The binder covers a mostly helical surface on a helix-turn-helix transcriptional regulator from Streptomyces. One stretch of this surface presents tryptophans and leucines, while another mixes alanines and leucines with charged side chains. The binder is a 65-residue minibinder with two helices joined by a loop.

Target sequence: MTRRRQDPNVCGVTAAIAVIDGKWKTLLLWLLESGPHRPAELRRRAPGLSEKVLTQALREMESDGLVHREVYDVLPLKTVYSLTDFGRELADALAPLADWGHRRLERLTETQPRLERLTETQPRLERLTETPSAS

Starting binder: SIEAMEAELERMMKEFIRKYVHLQNNLAPKLSREEYLDFMFKLLFMYKQVRDRKAKLEAARAAAA

Computed backbone of the complex, before any changes:
Amino acid sequence: MTRRRQDPNVCGVTAAIAVIDGKWKTLLLWLLESGPHRPAELRRRAPGLSEKVLTQALREMESDGLVHREVYDVLPLKTVYSLTDFGRELADALAPLADWGHRRLERLTETQPRLERLTETQPRLERLTETPSAS
Amino acid sequence: SIEAMEAELERMMKEFIRKYVHLQNNLAPKLSREEYLDFMFKLLFMYKQVRDRKAKLEAARAAAA
């Protein structure tokens, strides 16, 4: 995958890959899908996410056109992040990609023992694939 | 009931966040890129399931209105 973020013809693909491959970015996208958040609110919902890491991730996402930063002229100054329309489109696109990835992992687990050994050594990965009860 | 759907959705949302946070804090430094992306796709599937349940809940609320 290319990292040519300065090339407008590849910008959207690079941003999508960065969200999936970047630390914390998928969670941030998901949290912001529910509405605007202040940085402190994002950190509260993601324990262990330091201010430094959060700031870097948000600035990268802003640079990729996924989030918008608004600074309110109040005291003390208040910064709020929200999803752009492009960020919402990316979040929507993740759903069918998630379905495809799940089916591929099921196929690989059935036919490739190497992936099976990975699952055996990292039990948390197996628990993440459990289907919630229908209601 | 709508109450039961709300409770299950909240449980799923909390579990997704908890597992995502655990990945980033504890597992990611130990994982190869392939292993990390595999974990991320499992998380994306959970994310999609949460979004689907949220949509069902909203539809149920609209029908009850």

All structures and binding outcomes described here are computational predictions, and none comes from an assay. Each mutant makes one substitution in the binder and is compared with its parent, the best design up to that point.

## Mutant 1: lysine 48 to glycine

Lys48, in the binder's second helix, lies against target Ala95 and forms a salt bridge with Asp99. Changing it to glycine is predicted to be tolerated, with no clear gain, so the parent stays. Glycine keeps no steady contact with the target, which suggests that this salt bridge contributes little overall.

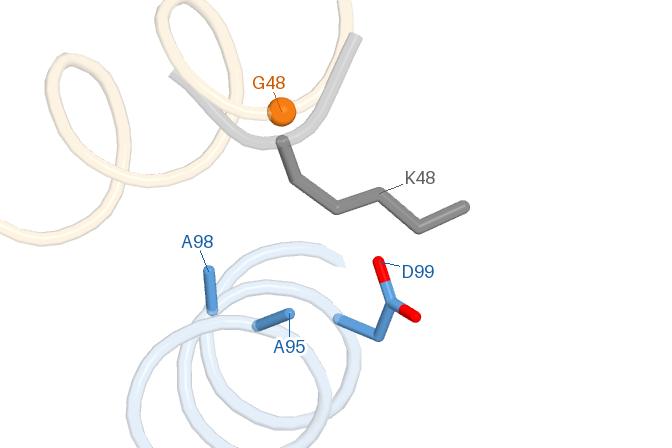
Lysine 48 to glycine, with the old side chain in gray, the new residue in orange and target Ala95, Ala98 and Asp99 in blue. In every panel, a dashed line is a polar contact in that particular model; the text follows the consensus of the predictions, so the two can differ.

## Mutant 2: glutamate 35 to phenylalanine

Glu35, early in the second helix, touches target Leu118. With phenylalanine here, predicted affinity is far lower, and the substitution is dropped. The binder can no longer be placed reliably on the target, so contacts cannot explain the loss.

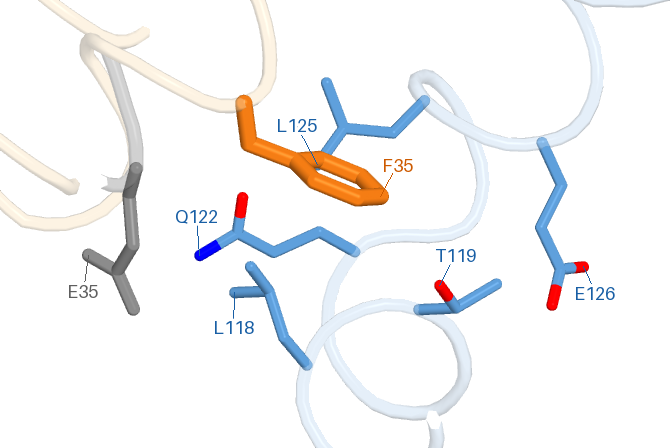
Glutamate 35 to phenylalanine, overlaid on the parent's pose near target Leu118, Gln122 and Leu125.

## Mutant 3: phenylalanine 45 to tyrosine

The second helix rests Phe45 against target His102. Tyrosine is predicted to improve binding, and this mutant becomes the parent. The ring still meets His102, while binder Leu44 gains contact with target Leu97, and binder Lys48 with target Ala98. No hydrogen bond appears for the added hydroxyl, so the benefit may come from better seating of the helix.

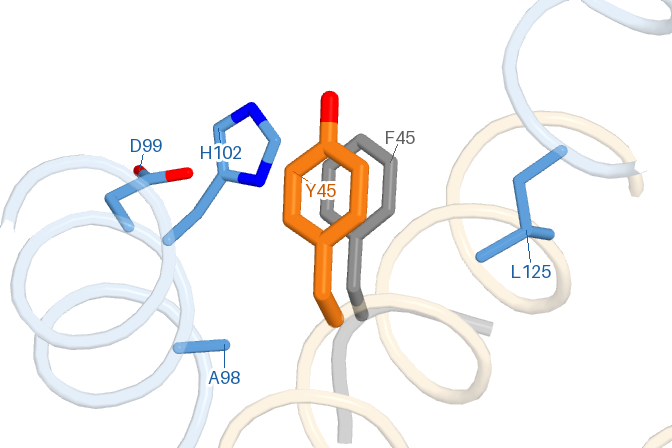
Phenylalanine 45 to tyrosine, beside target Ala98, Asp99 and His102.

## Mutant 4: arginine 51 to tyrosine

Farther along that helix, Arg51 forms a salt bridge with target Asp92 and a hydrogen bond to the backbone of Ala91. The predicted effect of tyrosine is strongly negative, so arginine stays. The new ring lies on target Ala95, the binder shifts, and contacts with target Arg45, Leu97 and Leu105 disappear. A neutral ring probably cannot replace a flexible, positive side chain at this acidic patch.

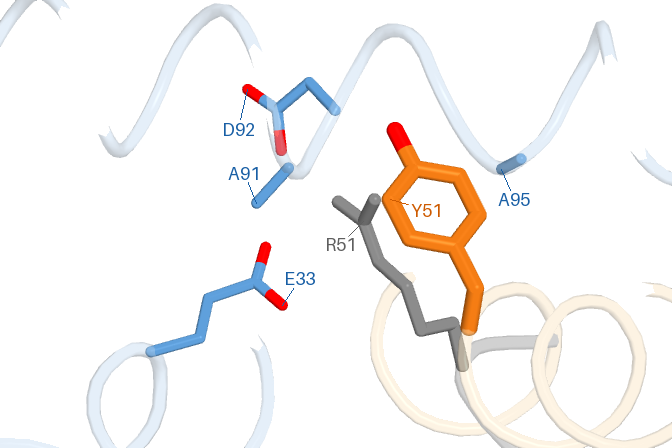
Arginine 51 to tyrosine, with target Glu33, Ala91, Asp92 and Ala95.

## Mutant 5: tyrosine 36 to glycine

Tyr36, in the second helix, only grazes the target from Ile20 to Lys23. Glycine is predicted to be severely damaging and is not kept. No reliable bound arrangement emerges. Such light contacts hardly explain this, but losing a large side chain and adding backbone flexibility may destabilize the binder itself.

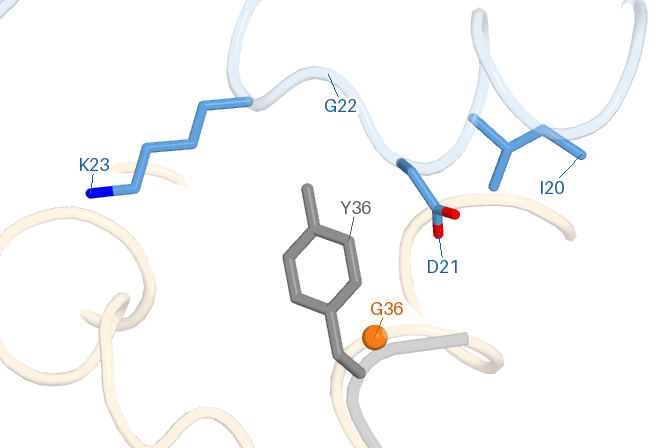
Tyrosine 36 to glycine, overlaid on the parent's pose beside target Ile20 to Lys23.

## Mutant 6: tyrosine 47 to methionine

From the second helix, Tyr47 contacts target Trp30 and hydrogen-bonds to Glu33. Methionine leaves predicted affinity about the same, and the parent is retained. It keeps the Trp30 contact without the hydrogen bond. The binder shifts, losing contact with target Leu31 and Leu105 while its Arg51 reaches target Glu33. Nonpolar packing against Trp30 may be the main requirement here.

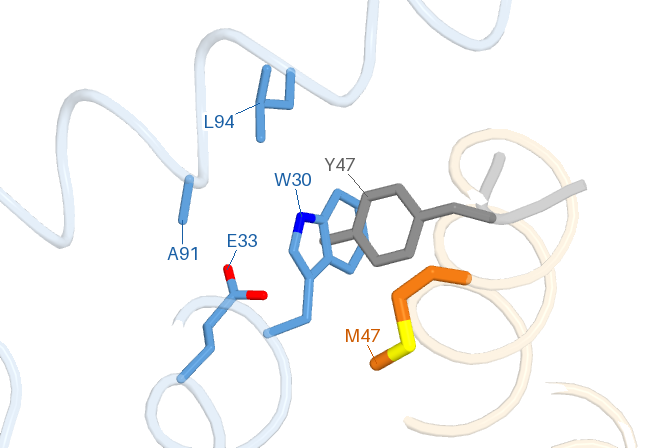
Tyrosine 47 to methionine, near target Trp30 and Glu33.

## Mutant 7: methionine 13 to glycine

Met13, in the first helix, also leans on target Trp30. Glycine is predicted to be advantageous and is carried forward. It scarcely reaches Trp30, but binder Tyr47 gains contact with target Thr26, and binder Arg51 with target Glu33, as contacts with target Leu31 and Leu97 are lost. Although glycine usually weakens a helix, removing bulk here may let other side chains settle better.

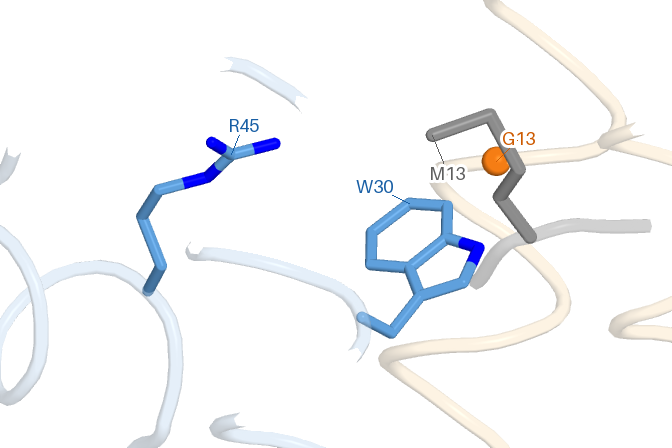
Methionine 13 to glycine, with target Trp30 and Arg45.

## Mutant 8: phenylalanine 41 to arginine

Phe41, in the second helix, sits against target Leu97. Arginine is predicted to impair binding, so phenylalanine remains. The arginine merely brushes target Gly101 and Leu105, and binder Leu44 loses target Ala98, although binder Phe39 gains target Thr129. This nonpolar patch probably suits an aromatic ring better than a charged group.

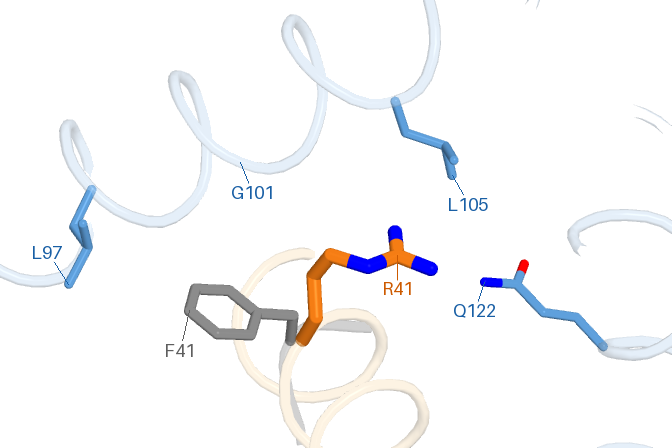
Phenylalanine 41 to arginine, near target Leu97, Gly101 and Leu105.

## Mutant 9: valine 50 to tyrosine

Val50 is another second-helix residue touching target Trp30. Predicted affinity is higher with tyrosine, making this mutant the new parent. Tyr50 keeps the same partner, while the salt bridge from binder Arg33 to target Asp21 is lost. A broad ring plausibly covers more of the tryptophan than valine can.

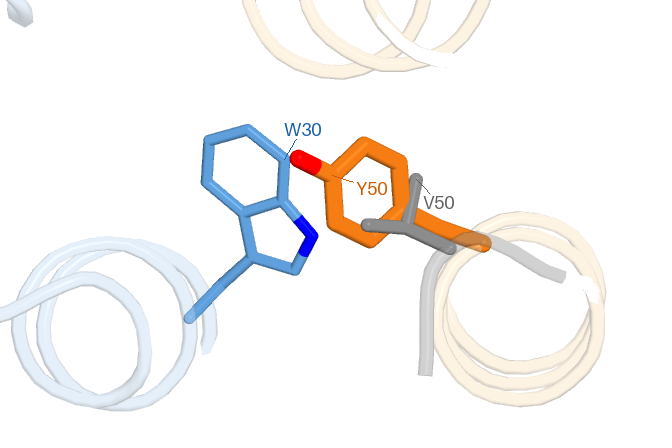
Valine 50 to tyrosine, beside target Trp30.

## Mutant 10: glutamate 35 to aspartate

In the current parent, Glu35 has no lasting contact with the target. Shortening it to aspartate has a neutral predicted effect, and glutamate stays. Asp35 forms a salt bridge with target Arg124. Elsewhere, binder Asn25 gains target Trp24 and binder Ile17 loses target Arg45. The new charge pair may barely repay the cost of displacing water.

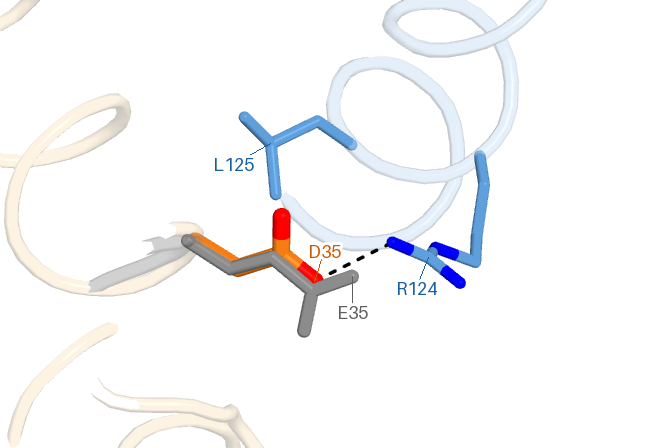
Glutamate 35 to aspartate, with the parent overlaid on the mutant's pose near target Arg124 and Leu125.

## Mutant 11: phenylalanine 39 to valine

Phe39, in the second helix, lacks a consistent target partner. Valine is predicted to be tolerated without benefit, leaving the parent in place. It lightly touches target Leu125 and Thr129, and binder Arg33 pairs with target Asp21 again. The large ring appears dispensable.

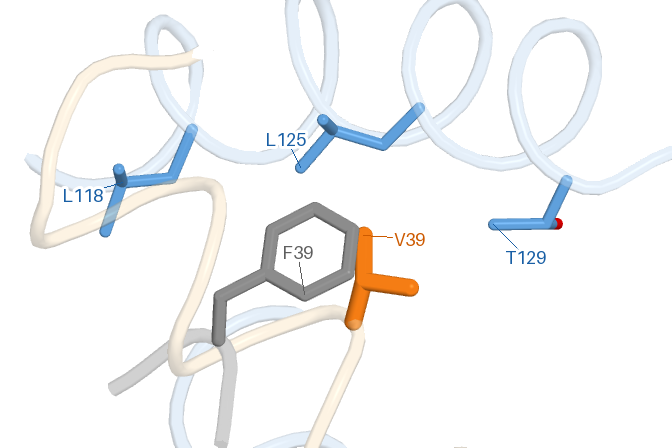
Phenylalanine 39 to valine, with target Leu118, Leu125 and Thr129.

## Mutant 12: aspartate 38 to glutamate

The neighboring binder residue, Asp38, forms a salt bridge with target Arg104 and touches Leu105. Predicted affinity hardly changes with glutamate, which is not adopted. The longer side chain loses both contacts, while binder Arg33 pairs with target Asp21 and binder Met40 meets target Thr26. Either these gains compensate or the original contacts matter little.

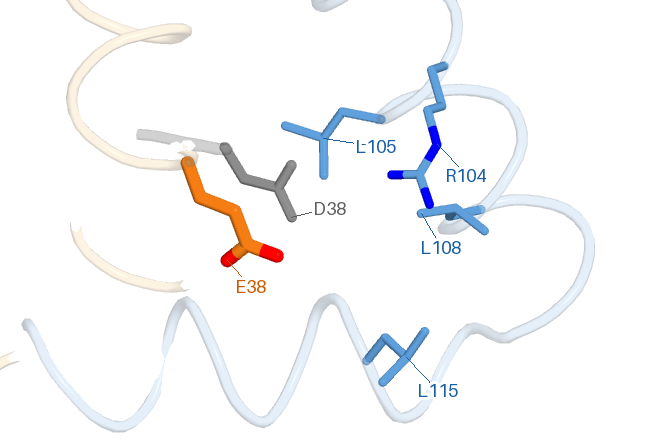
Aspartate 38 to glutamate, near target Arg104 and Leu105.

## Mutant 13: glycine 13 to glutamine

Gly13, in the first helix, makes only faint contact with target Trp30. The predicted effect of glutamine is negative, so glycine is kept. Gln13 hydrogen-bonds to target Arg45, but the binder shifts: its Tyr47 loses target Thr26 and Leu29, and its Arg51 loses target Ala91. Like methionine, glutamine may be too bulky here for the second helix to sit well.

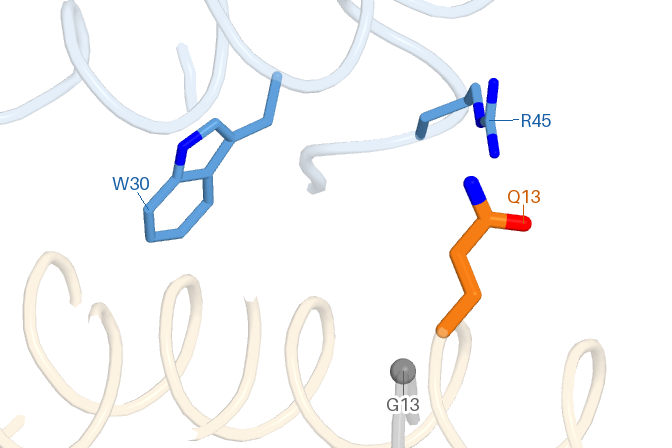
Glycine 13 to glutamine, with target Trp30 and Arg45.

## Mutant 14: leucine 31 to alanine

Leu31 lies in the binder's loop, without steady target contact. Alanine is predicted to be neutral, and the parent stands. It too has no partner, though the binder shifts and gains contacts with target Asp21, Thr26 and Leu94. Additional contacts need not mean higher predicted affinity.

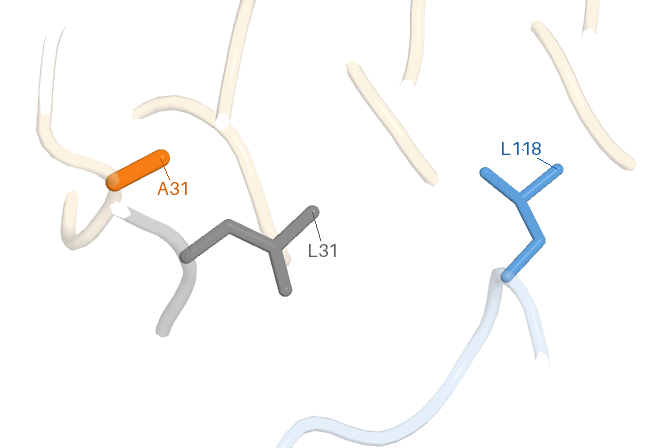
Leucine 31 to alanine, shown with target Leu118.

## Mutant 15: lysine 54 to serine

Lys54, late in the second helix, skims target Glu33 and Ser34. Serine makes little difference to predicted binding and is not carried forward. It has no stable contact, and binder Tyr20 loses its hydrogen bond to the backbone of target Thr26. Position 54 seems peripheral to the interface.

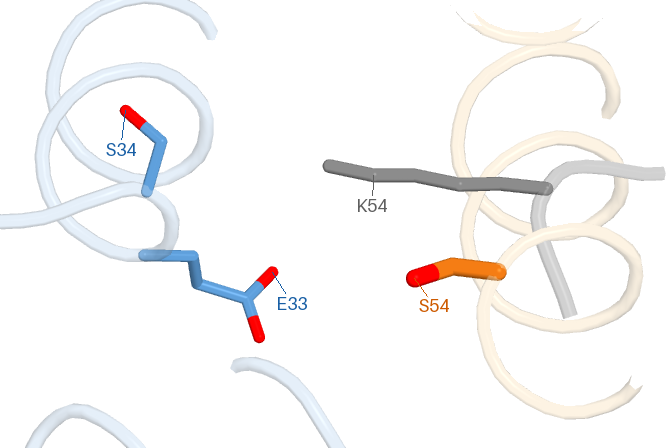
Lysine 54 to serine, near target Glu33 and Ser34.

## Mutant 16: glutamate 35 to lysine

This substitution reverses the charge of binder Glu35, which has no regular target partner. It is predicted to be tolerated, and the parent is unchanged. Lys35 grazes target Gln122 and Leu125, binder Arg33 regains target Asp21, and binder Lys48 loses target Ala98. Since either charge is accepted, whereas phenylalanine fares badly in an earlier parent, polarity may be what matters here.

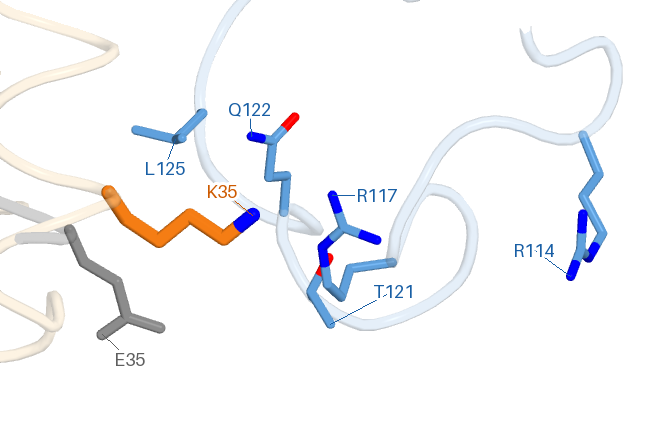
Glutamate 35 to lysine, near target Gln122 and Leu125.

## What the predictions favor

The best design is mutant 9, which combines phenylalanine 45 to tyrosine, methionine 13 to glycine and valine 50 to tyrosine. Its predicted binding is far better than that of the starting binder, and its interface is modelled with confidence.

Final binder: SIEAMEAELERMGKEFIRKYVHLQNNLAPKLSREEYLDFMFKLLYMYKQYRDRKAKLEAARAAAA

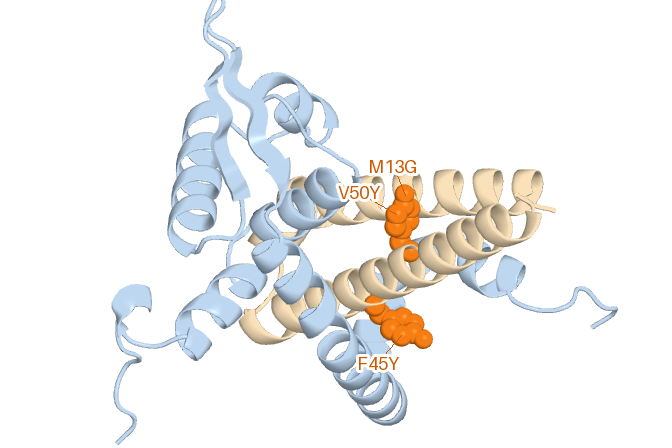
The whole final complex, with the target in pale blue, the binder in pale orange and the substituted positions as orange spheres.

In the model, target Trp30 is surrounded by binder Phe16, Ile17, Tyr47 and Tyr50. Binder Tyr20, Val21 and Gln24 cover target Trp24, and binder Tyr20, Gln24 and Asn25 hydrogen-bond to the target's backbone. These first-helix residues are not varied, so their importance is inferred from contacts alone.

Around target Trp30, the predictions favor a binder with tyrosine at position 50, tyrosine or methionine at 47, and glycine at 13. Elsewhere they favor a nonpolar ring at 41 against target Leu97, tyrosine at 45 against target His102, and arginine at 51 pairing with target Glu33 and Asp92. Binder positions 31, 38, 39, 48 and 54 each accept the one alternative tried, and position 35 accepts either charge. The predictions argue against phenylalanine at 35, glycine in place of Tyr36, arginine at 41, tyrosine at 51 and long side chains at 13.